# A minibinder against a mycobacterial STAS domain

An exposed helical leucine, set between an aspartate and a phenylalanine, marked this site on a STAS domain-containing protein from Mycobacteriaceae. A 65-residue minibinder lay across it, making contact mostly through its strands. All structures and binding changes here came from a model's predictions, and none was measured.

Target sequence: MNERDGREGREGQRIETRSVTVDVKRSATNKSVISVSGELHRGATATMRRVVADELNRSPAQLVLDLSGVLRIGAEGIDALKSAATQAGESDISLCLVGVHGHPAGTALADAGLLDLFEISTADSAK

Starting binder: DPPEAVLSRTAGGLFLYALQSRRPEIDAQGRPRYRYRIYEVDERTGELTAVAAINITVDEARRLA

Here is the predicted structure of the unmutated complex.
């Protein structure tokens, strides 16, 4: 059993990224909730971008991004959130963020000056 | 009355919020919310790129200026 990097790739070095978990739940009221946990950088942002695009193609009445499990978010993660807002706006789909205030994602969005691009709810108001 | 247009400068850029309808939606707390389309403004050319849409109260819209 070879757990070390042997001859794996073909054209170069193997690229490793930290795992992120992206989970989708859909309700009978045509709401999609995408929950993201872990660190939003590089490869993880591509996964979130694809899941967001796929859910928007289903034309839900509302898309919710739950960011409460995001432990760290970098510039690529912030850009992915901005892109999600753009795609939702282009499709005329309601986008709402939860898990923002009091969480790392909220601090990062505020620092980037992008917080006001989003409708933001608390856990209590998101019931 | 909801403002028809609000220009907001942030660390993230220059954004124009344009009122889409004067007919509000009432939220769960009974507050009227108005839909705004958000455009990012290219400060060199003045070109607008649609980047979001949100529903906000009049007070929230006024605070964006």
């Amino acid at each position: 059993m070879n757990e070390r990097d042997g001859r794996e790739g073909r054209e170069g070095q193997r690229i490793e990224t930290r795992s992120v978990t992206v989970d989708v739940k859909r309700s009978a009221t045509n709401k999609s909730v995408i929950s993201v946990s872990g660190e939003l950088h590089r490869g993880a942002t591509a996964t979130m971008r694809r899941v967001v695009a796929d859910e928007l193609n289903r034309s839900p009445a509302q898309l919710v991004l739950d960011l409460s499990g995001v432990l760290r978010i970098g510039a690529e993660g912030i850009d992915a959130l901005k892109s999600a807002a753009t795609q939702a706006g282009e499709s005329d789909i309601s986008l709402c963020l939860v898990g923002v205030h009091g969480h790392p994602a909220g601090t990062a969005l505020a620092d980037a000056g992008l917080l006001d691009l989003f409708e933001i709810s608390t856990a209590d108001s998101a019931k | 009355d909801p403002p028809e247009a609000v220009l907001s400068r942030t660390a993230g850029g220059l954004f124009l919020y344009a009122l889409q309808s004067r007919r509000p939606e009432i939220d769960a707390q009974g507050r009227p919310r108005y839909r705004y389309r958000i455009y990012e403004v290219d400060e060199r050319t003045g070109e607008l790129t649609a980047v979001a849409a949100i529903n906000i109260t009049v007070d929230e819209a006024r605070r964006l200026a």

Each mutant carried one swap in the binder, made on the running best, which at first was the starting design.

## Backbone contacts

G12T replaced a loop glycine that shared a backbone hydrogen bond with target A112. In predicted binding, it was a step backward. The mutant could not be placed confidently, perhaps because the loop needed a conformation that glycine adopts more easily than threonine.

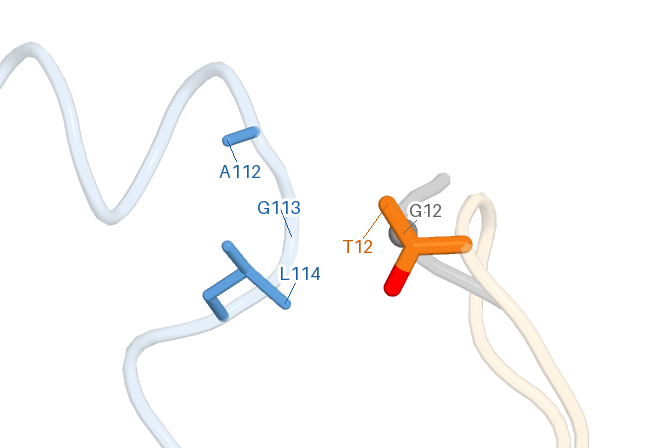
G12T near target A112, G113 and L114, with the old side chain gray, the new one orange and target residues blue. Dashes in these pictures mark polar contacts in a single prediction; the text follows the consensus of the predictions, so the two can differ.

V51T changed a fifth-strand valine whose backbone made two hydrogen bonds to target T86. It made predicted binding much weaker, and no reliable pose emerged. The two side chains have nearly the same shape, so I suspect the added polarity.

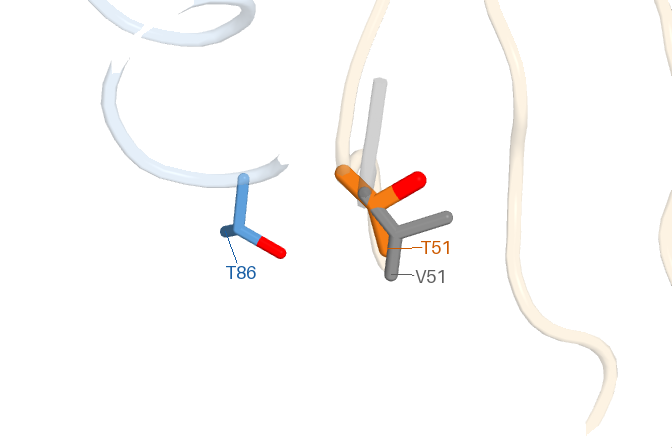
V51T, laid onto the earlier design's pose, beside target T86.

T10Q lengthened a first-strand residue that rested against target G113 and hydrogen-bonded to its backbone. With glutamine there, predicted affinity fell. The docking became uncertain, possibly because the longer side chain overshot so close a partner.

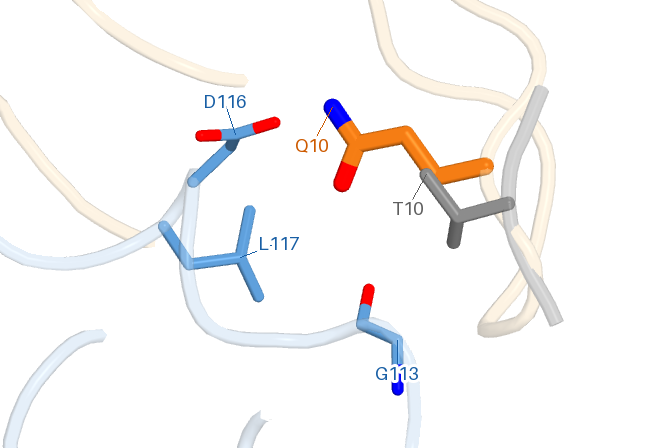
T10Q with target G113, D116 and L117.

## An outlying loop

R23P put proline in place of a loop arginine that had no lasting contact with the target. Against the running best it was predicted to bind far better, and it was carried forward. The proline made no steady contact either, but neighbouring binder R22 gained a salt bridge to target D92. Proline restricts the backbone, and it may have held the loop so that R22 faced the aspartate.

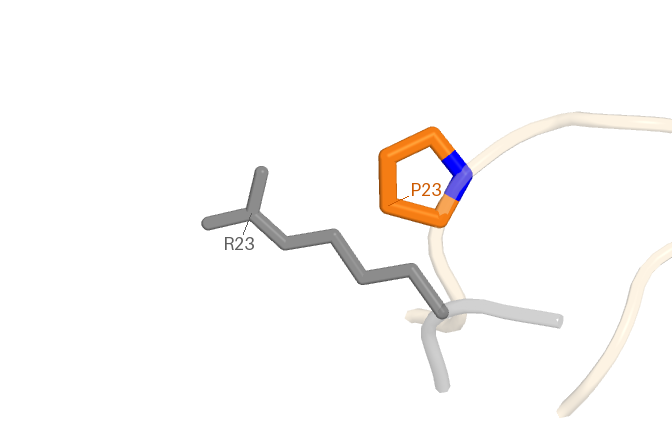
R23P, with no target residue close enough to be drawn.

## The strands against the target's helices

A52I enlarged a fifth-strand alanine that sat against target A85. The computed verdict was sharply reduced binding. Isoleucine still touched A85, so the contacts alone did not explain the loss, though the gap may have suited only a methyl group.

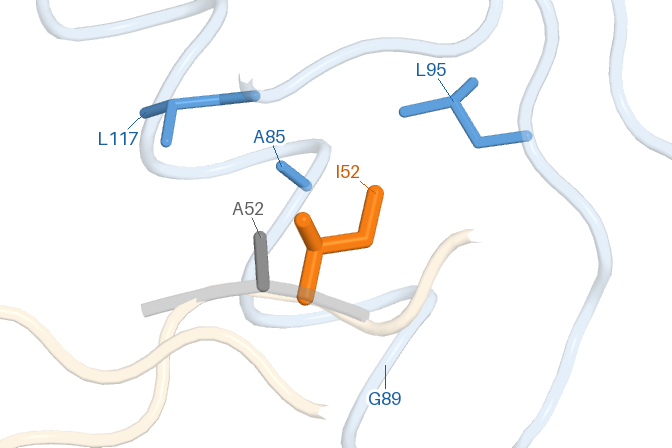
A52I among target A85, G89, L95 and L117.

Y17N shortened a second-strand tyrosine that hydrogen-bonded to the backbone of target D116. The running best remained much the better binder in the prediction. Asparagine made no steady contact, and binder F15 left target L114, although binder N55 gained a hydrogen bond to target E119. Reaching D116 probably took the length of tyrosine.

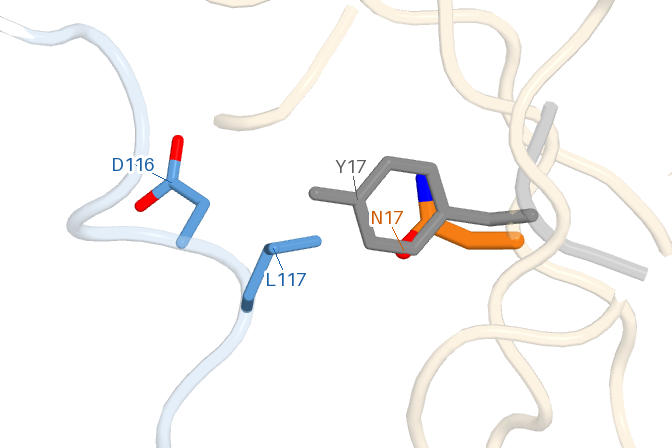
Y17N with target D116 and L117.

E40Q neutralized a fourth-strand glutamate that formed a salt bridge with target K82. In predicted binding it was an improvement, and it joined R23P in the running best. Glutamine had no steady partner, and binder F15 lost its contact with target L114. The contacts did not explain the gain, but they suggested that this salt bridge was dispensable.

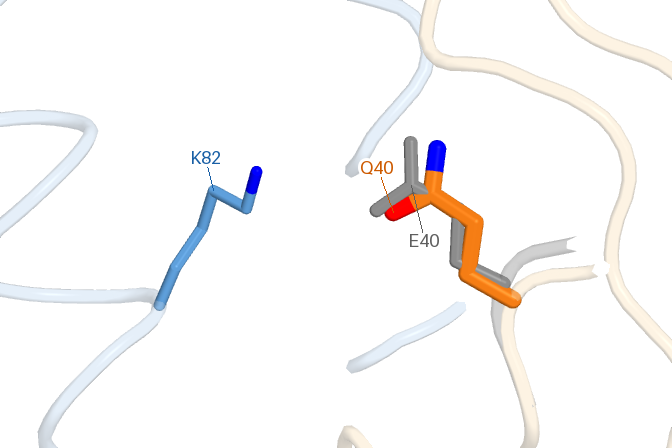
E40Q beside target K82.

I38W put tryptophan where a fourth-strand isoleucine lay against target L117, the exposed leucine. This made modelled binding far weaker. No convincing complex formed, most likely because the large ring could not fit between sheet and helix.

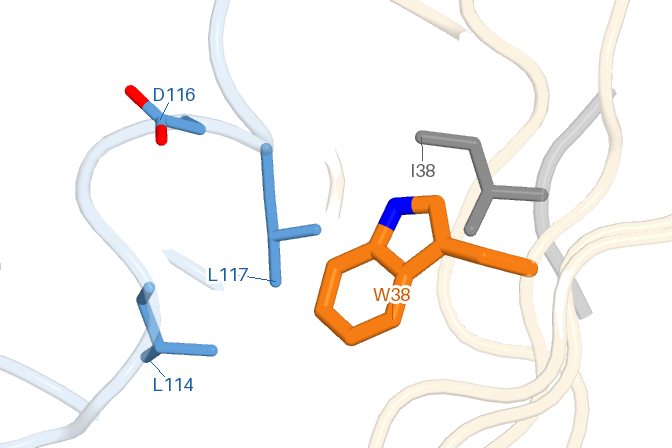
I38W with target L114, D116 and L117.

R35H replaced a fourth-strand arginine that was salt-bridged to target D92. When histidine went in, expected affinity dropped steeply, and the binder's position was left in doubt. Shorter and mostly uncharged, histidine presumably could not maintain the ion pair.

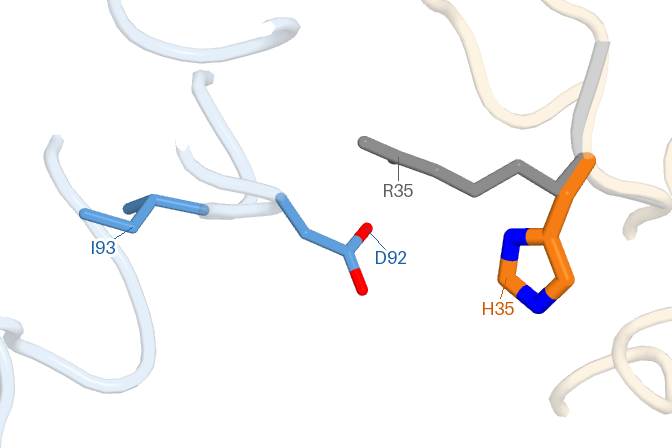
R35H, laid onto the earlier design's pose, near target D92 and I93.

## Hydrogen bonds around the site

V51A trimmed the valine whose backbone bonded twice to target T86. It compared very poorly with the running best in predicted binding. One bond survived, but the backbone-to-backbone one went, while binder F15 regained target L114 and binder R37 bonded to the backbone of target G89. Together with V51T, this suggested that both the branching and the hydrophobicity of valine helped seat the strand.

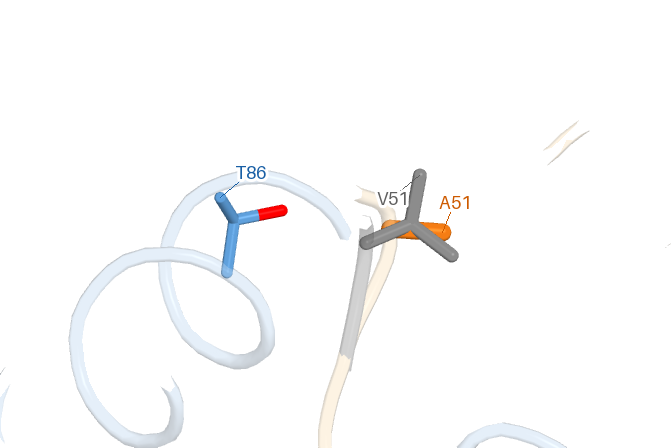
V51A beside target T86.

T10N put a short amide in place of the threonine that touched and hydrogen-bonded to target G113. The predicted verdict was greatly reduced binding. Asparagine kept both contacts, so they offered no explanation. Since glutamine had also lost ground, threonine's strand-favouring β-branch may have mattered.

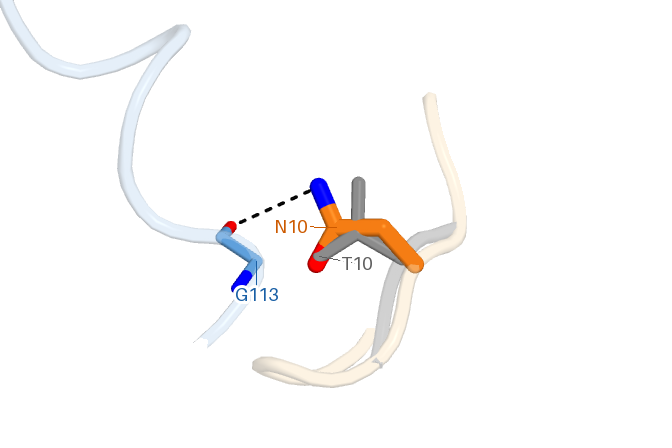
T10N beside target G113.

N55E placed an acid on the fifth strand, where asparagine had hydrogen-bonded to target E119. The running best was predicted to outperform it by a wide margin. There was no trustworthy pose, and repulsion between the two glutamates seemed the likeliest cause.

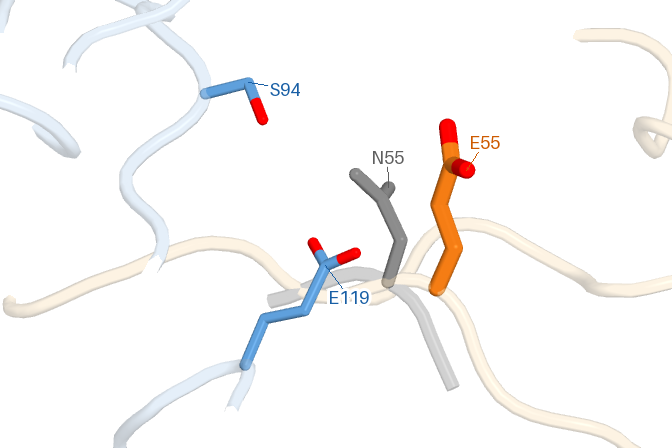
N55E with target S94 and E119.

## The helix face around target G89

A50F added an aromatic ring to a fifth-strand alanine that only grazed target T86. For predicted binding this was a step forward, and the mutant became the running best. Phenylalanine spread over target T86, G89 and E90. A glycine leaves a shallow hollow on a helix surface, which the ring plausibly covered.

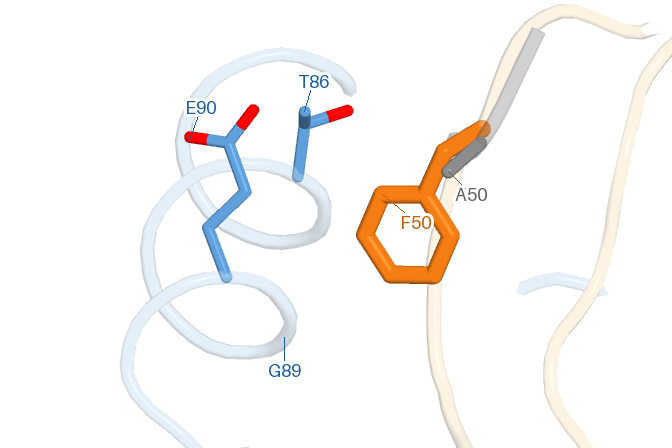
A50F with target T86, G89 and E90.

A53L enlarged another alanine on that strand, one in marginal contact with target G89 and E119. It made computed binding weaker. Yet leucine settled against G89, binder V51 met target L117, and binder N55 gained a hydrogen bond to E119. The added contacts did not account for the result, though they might have come at the cost of strain.

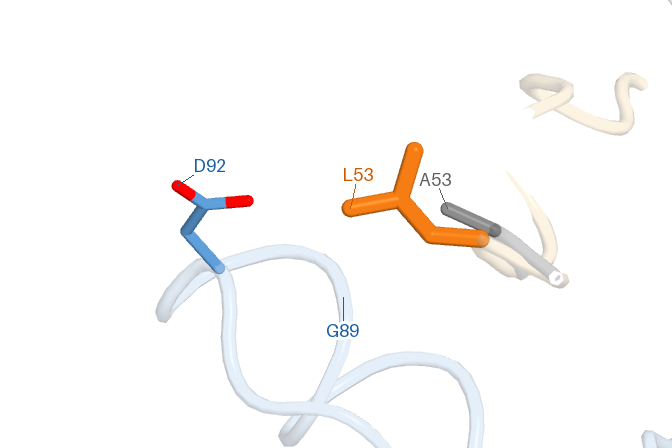
A53L near target G89 and D92.

R37S removed most of a fourth-strand arginine that brushed target G89. With serine in place, predicted affinity held about level, and the swap was not kept. Serine had no steady contact, which suggested that the arginine had contributed little.

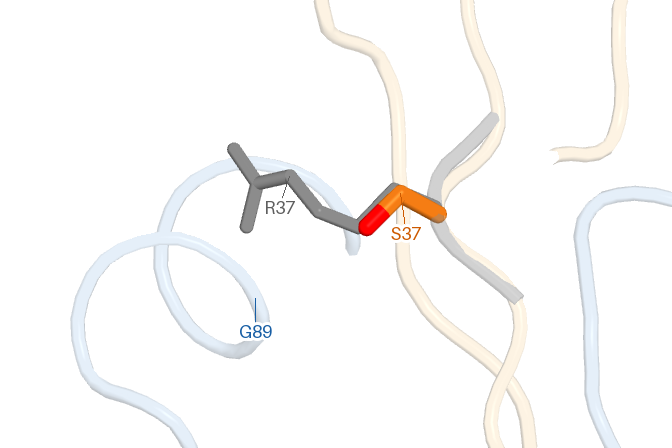
R37S near target G89.

R37K kept the positive charge at that same position on the fringe of target G89. Its predicted binding was roughly equivalent to that of the running best, which stayed unchanged. Lysine found no lasting partner either, so neither charge nor length appeared to matter much here.

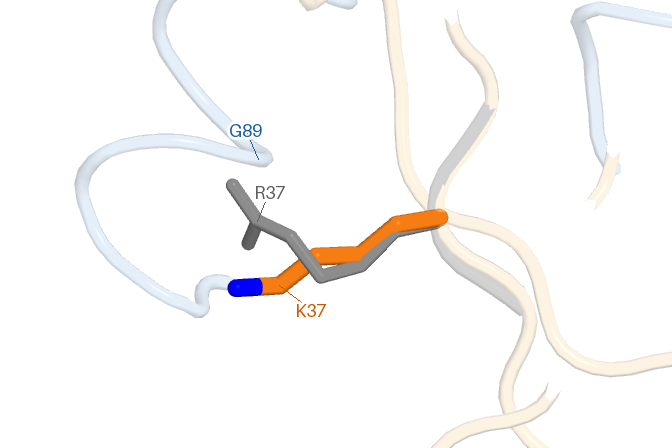
R37K near target G89.

## Along the fifth strand

A52D introduced a charge at the alanine facing target A85. The modelled verdict was severely reduced binding, with no dependable placement of the binder. Burying a carboxylate is costly, and alongside A52I this pointed to a need for something both small and nonpolar.

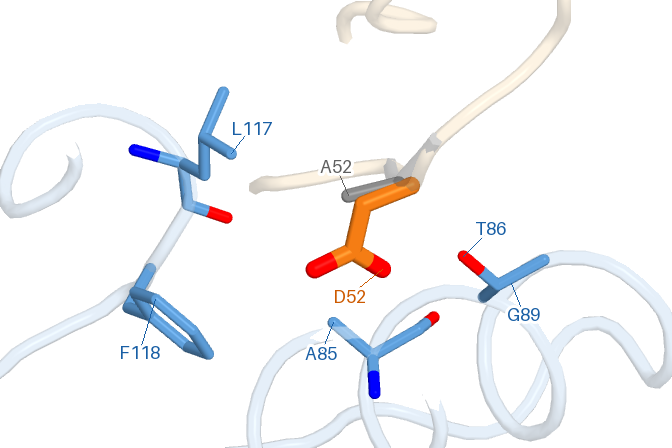
A52D, laid onto the earlier design's pose, among target A85, T86, G89, L117 and F118.

N55R put a positive charge on the residue whose backbone hydrogen-bonded to target E119. The mutant about matched the running best in predicted binding and was not carried forward. Arginine kept the backbone bond, lay against E119, formed a salt bridge with it and hydrogen-bonded to target S94. The cost of ordering and desolvating a long side chain may have cancelled those gains.

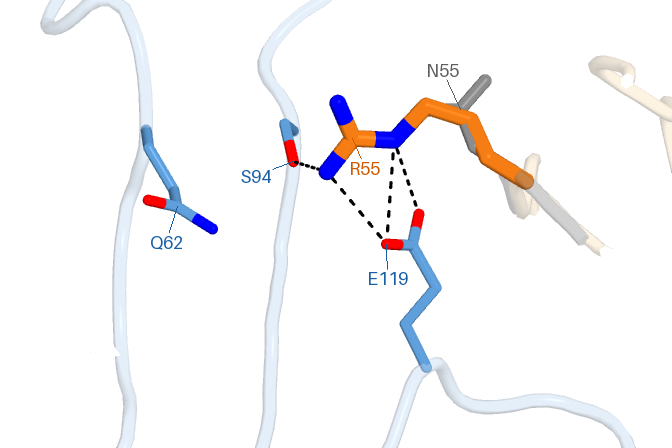
N55R with target Q62, S94 and E119.

I54H exchanged an isoleucine lying against target F118 and E119 for a polar ring. In terms of predicted binding, it was a step back. Histidine kept both contacts and added hydrogen bonds to the backbones of target D116 and L117, while binder V51 reached L117. However, binder A52 lost target A85, and binder N55 lost its backbone bond to E119. The strand had probably shifted to accommodate the ring.

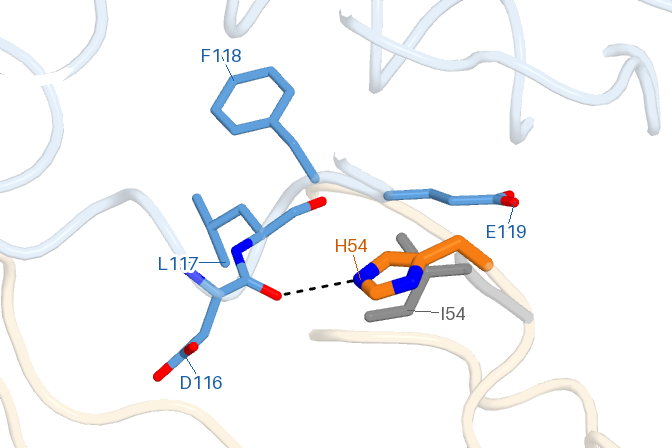
I54H with target D116, L117, F118 and E119.

## The whole interface

The best design overall carried R23P, E40Q and A50F. It was predicted to bind far better than the start, and its interface was modelled with confidence.

Final binder: DPPEAVLSRTAGGLFLYALQSRPPEIDAQGRPRYRYRIYQVDERTGELTFVAAINITVDEARRLA

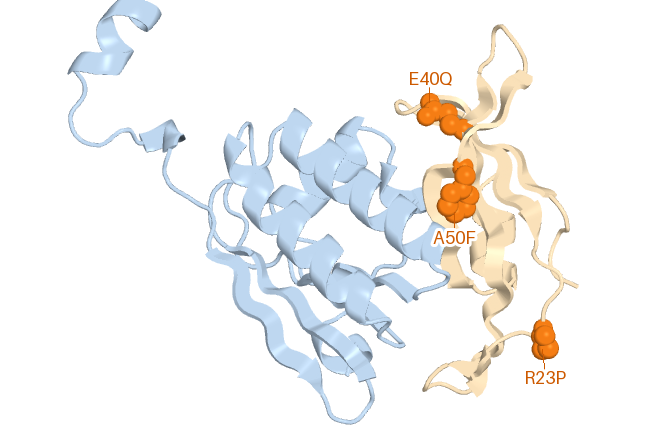
The final complex, with the target pale blue, the binder pale orange and the side chains that differ from the start as orange spheres.

For this target, the predictions favoured a closely fitted nonpolar sheet: binder I38 on target L117, a small A52 against target A85, I54 over target F118 and E119, and V51 where the binder's backbone bonded to target T86. Extra bulk paid off at binder position 50, where an aromatic ring covered the surface around target G89.

Around that core, they favoured binder T10 and G12 against the backbone of target G113 and A112, and the long Y17 reaching the backbone of target D116. Target D92 was best served by binder R35 and R22, with proline at position 23 apparently positioning the latter. Neutral glutamine was preferred to glutamate at binder position 40, while position 37 tolerated both alternatives tried.

The predictions argued against extra bulk at binder positions 12, 38, 52 and 53, polar residues at 51, 52 and 54, amides at 10, shorter side chains at 17, 35 and 51, and an acid at 55 facing target E119. Additional contacts alone did not reliably improve predicted binding.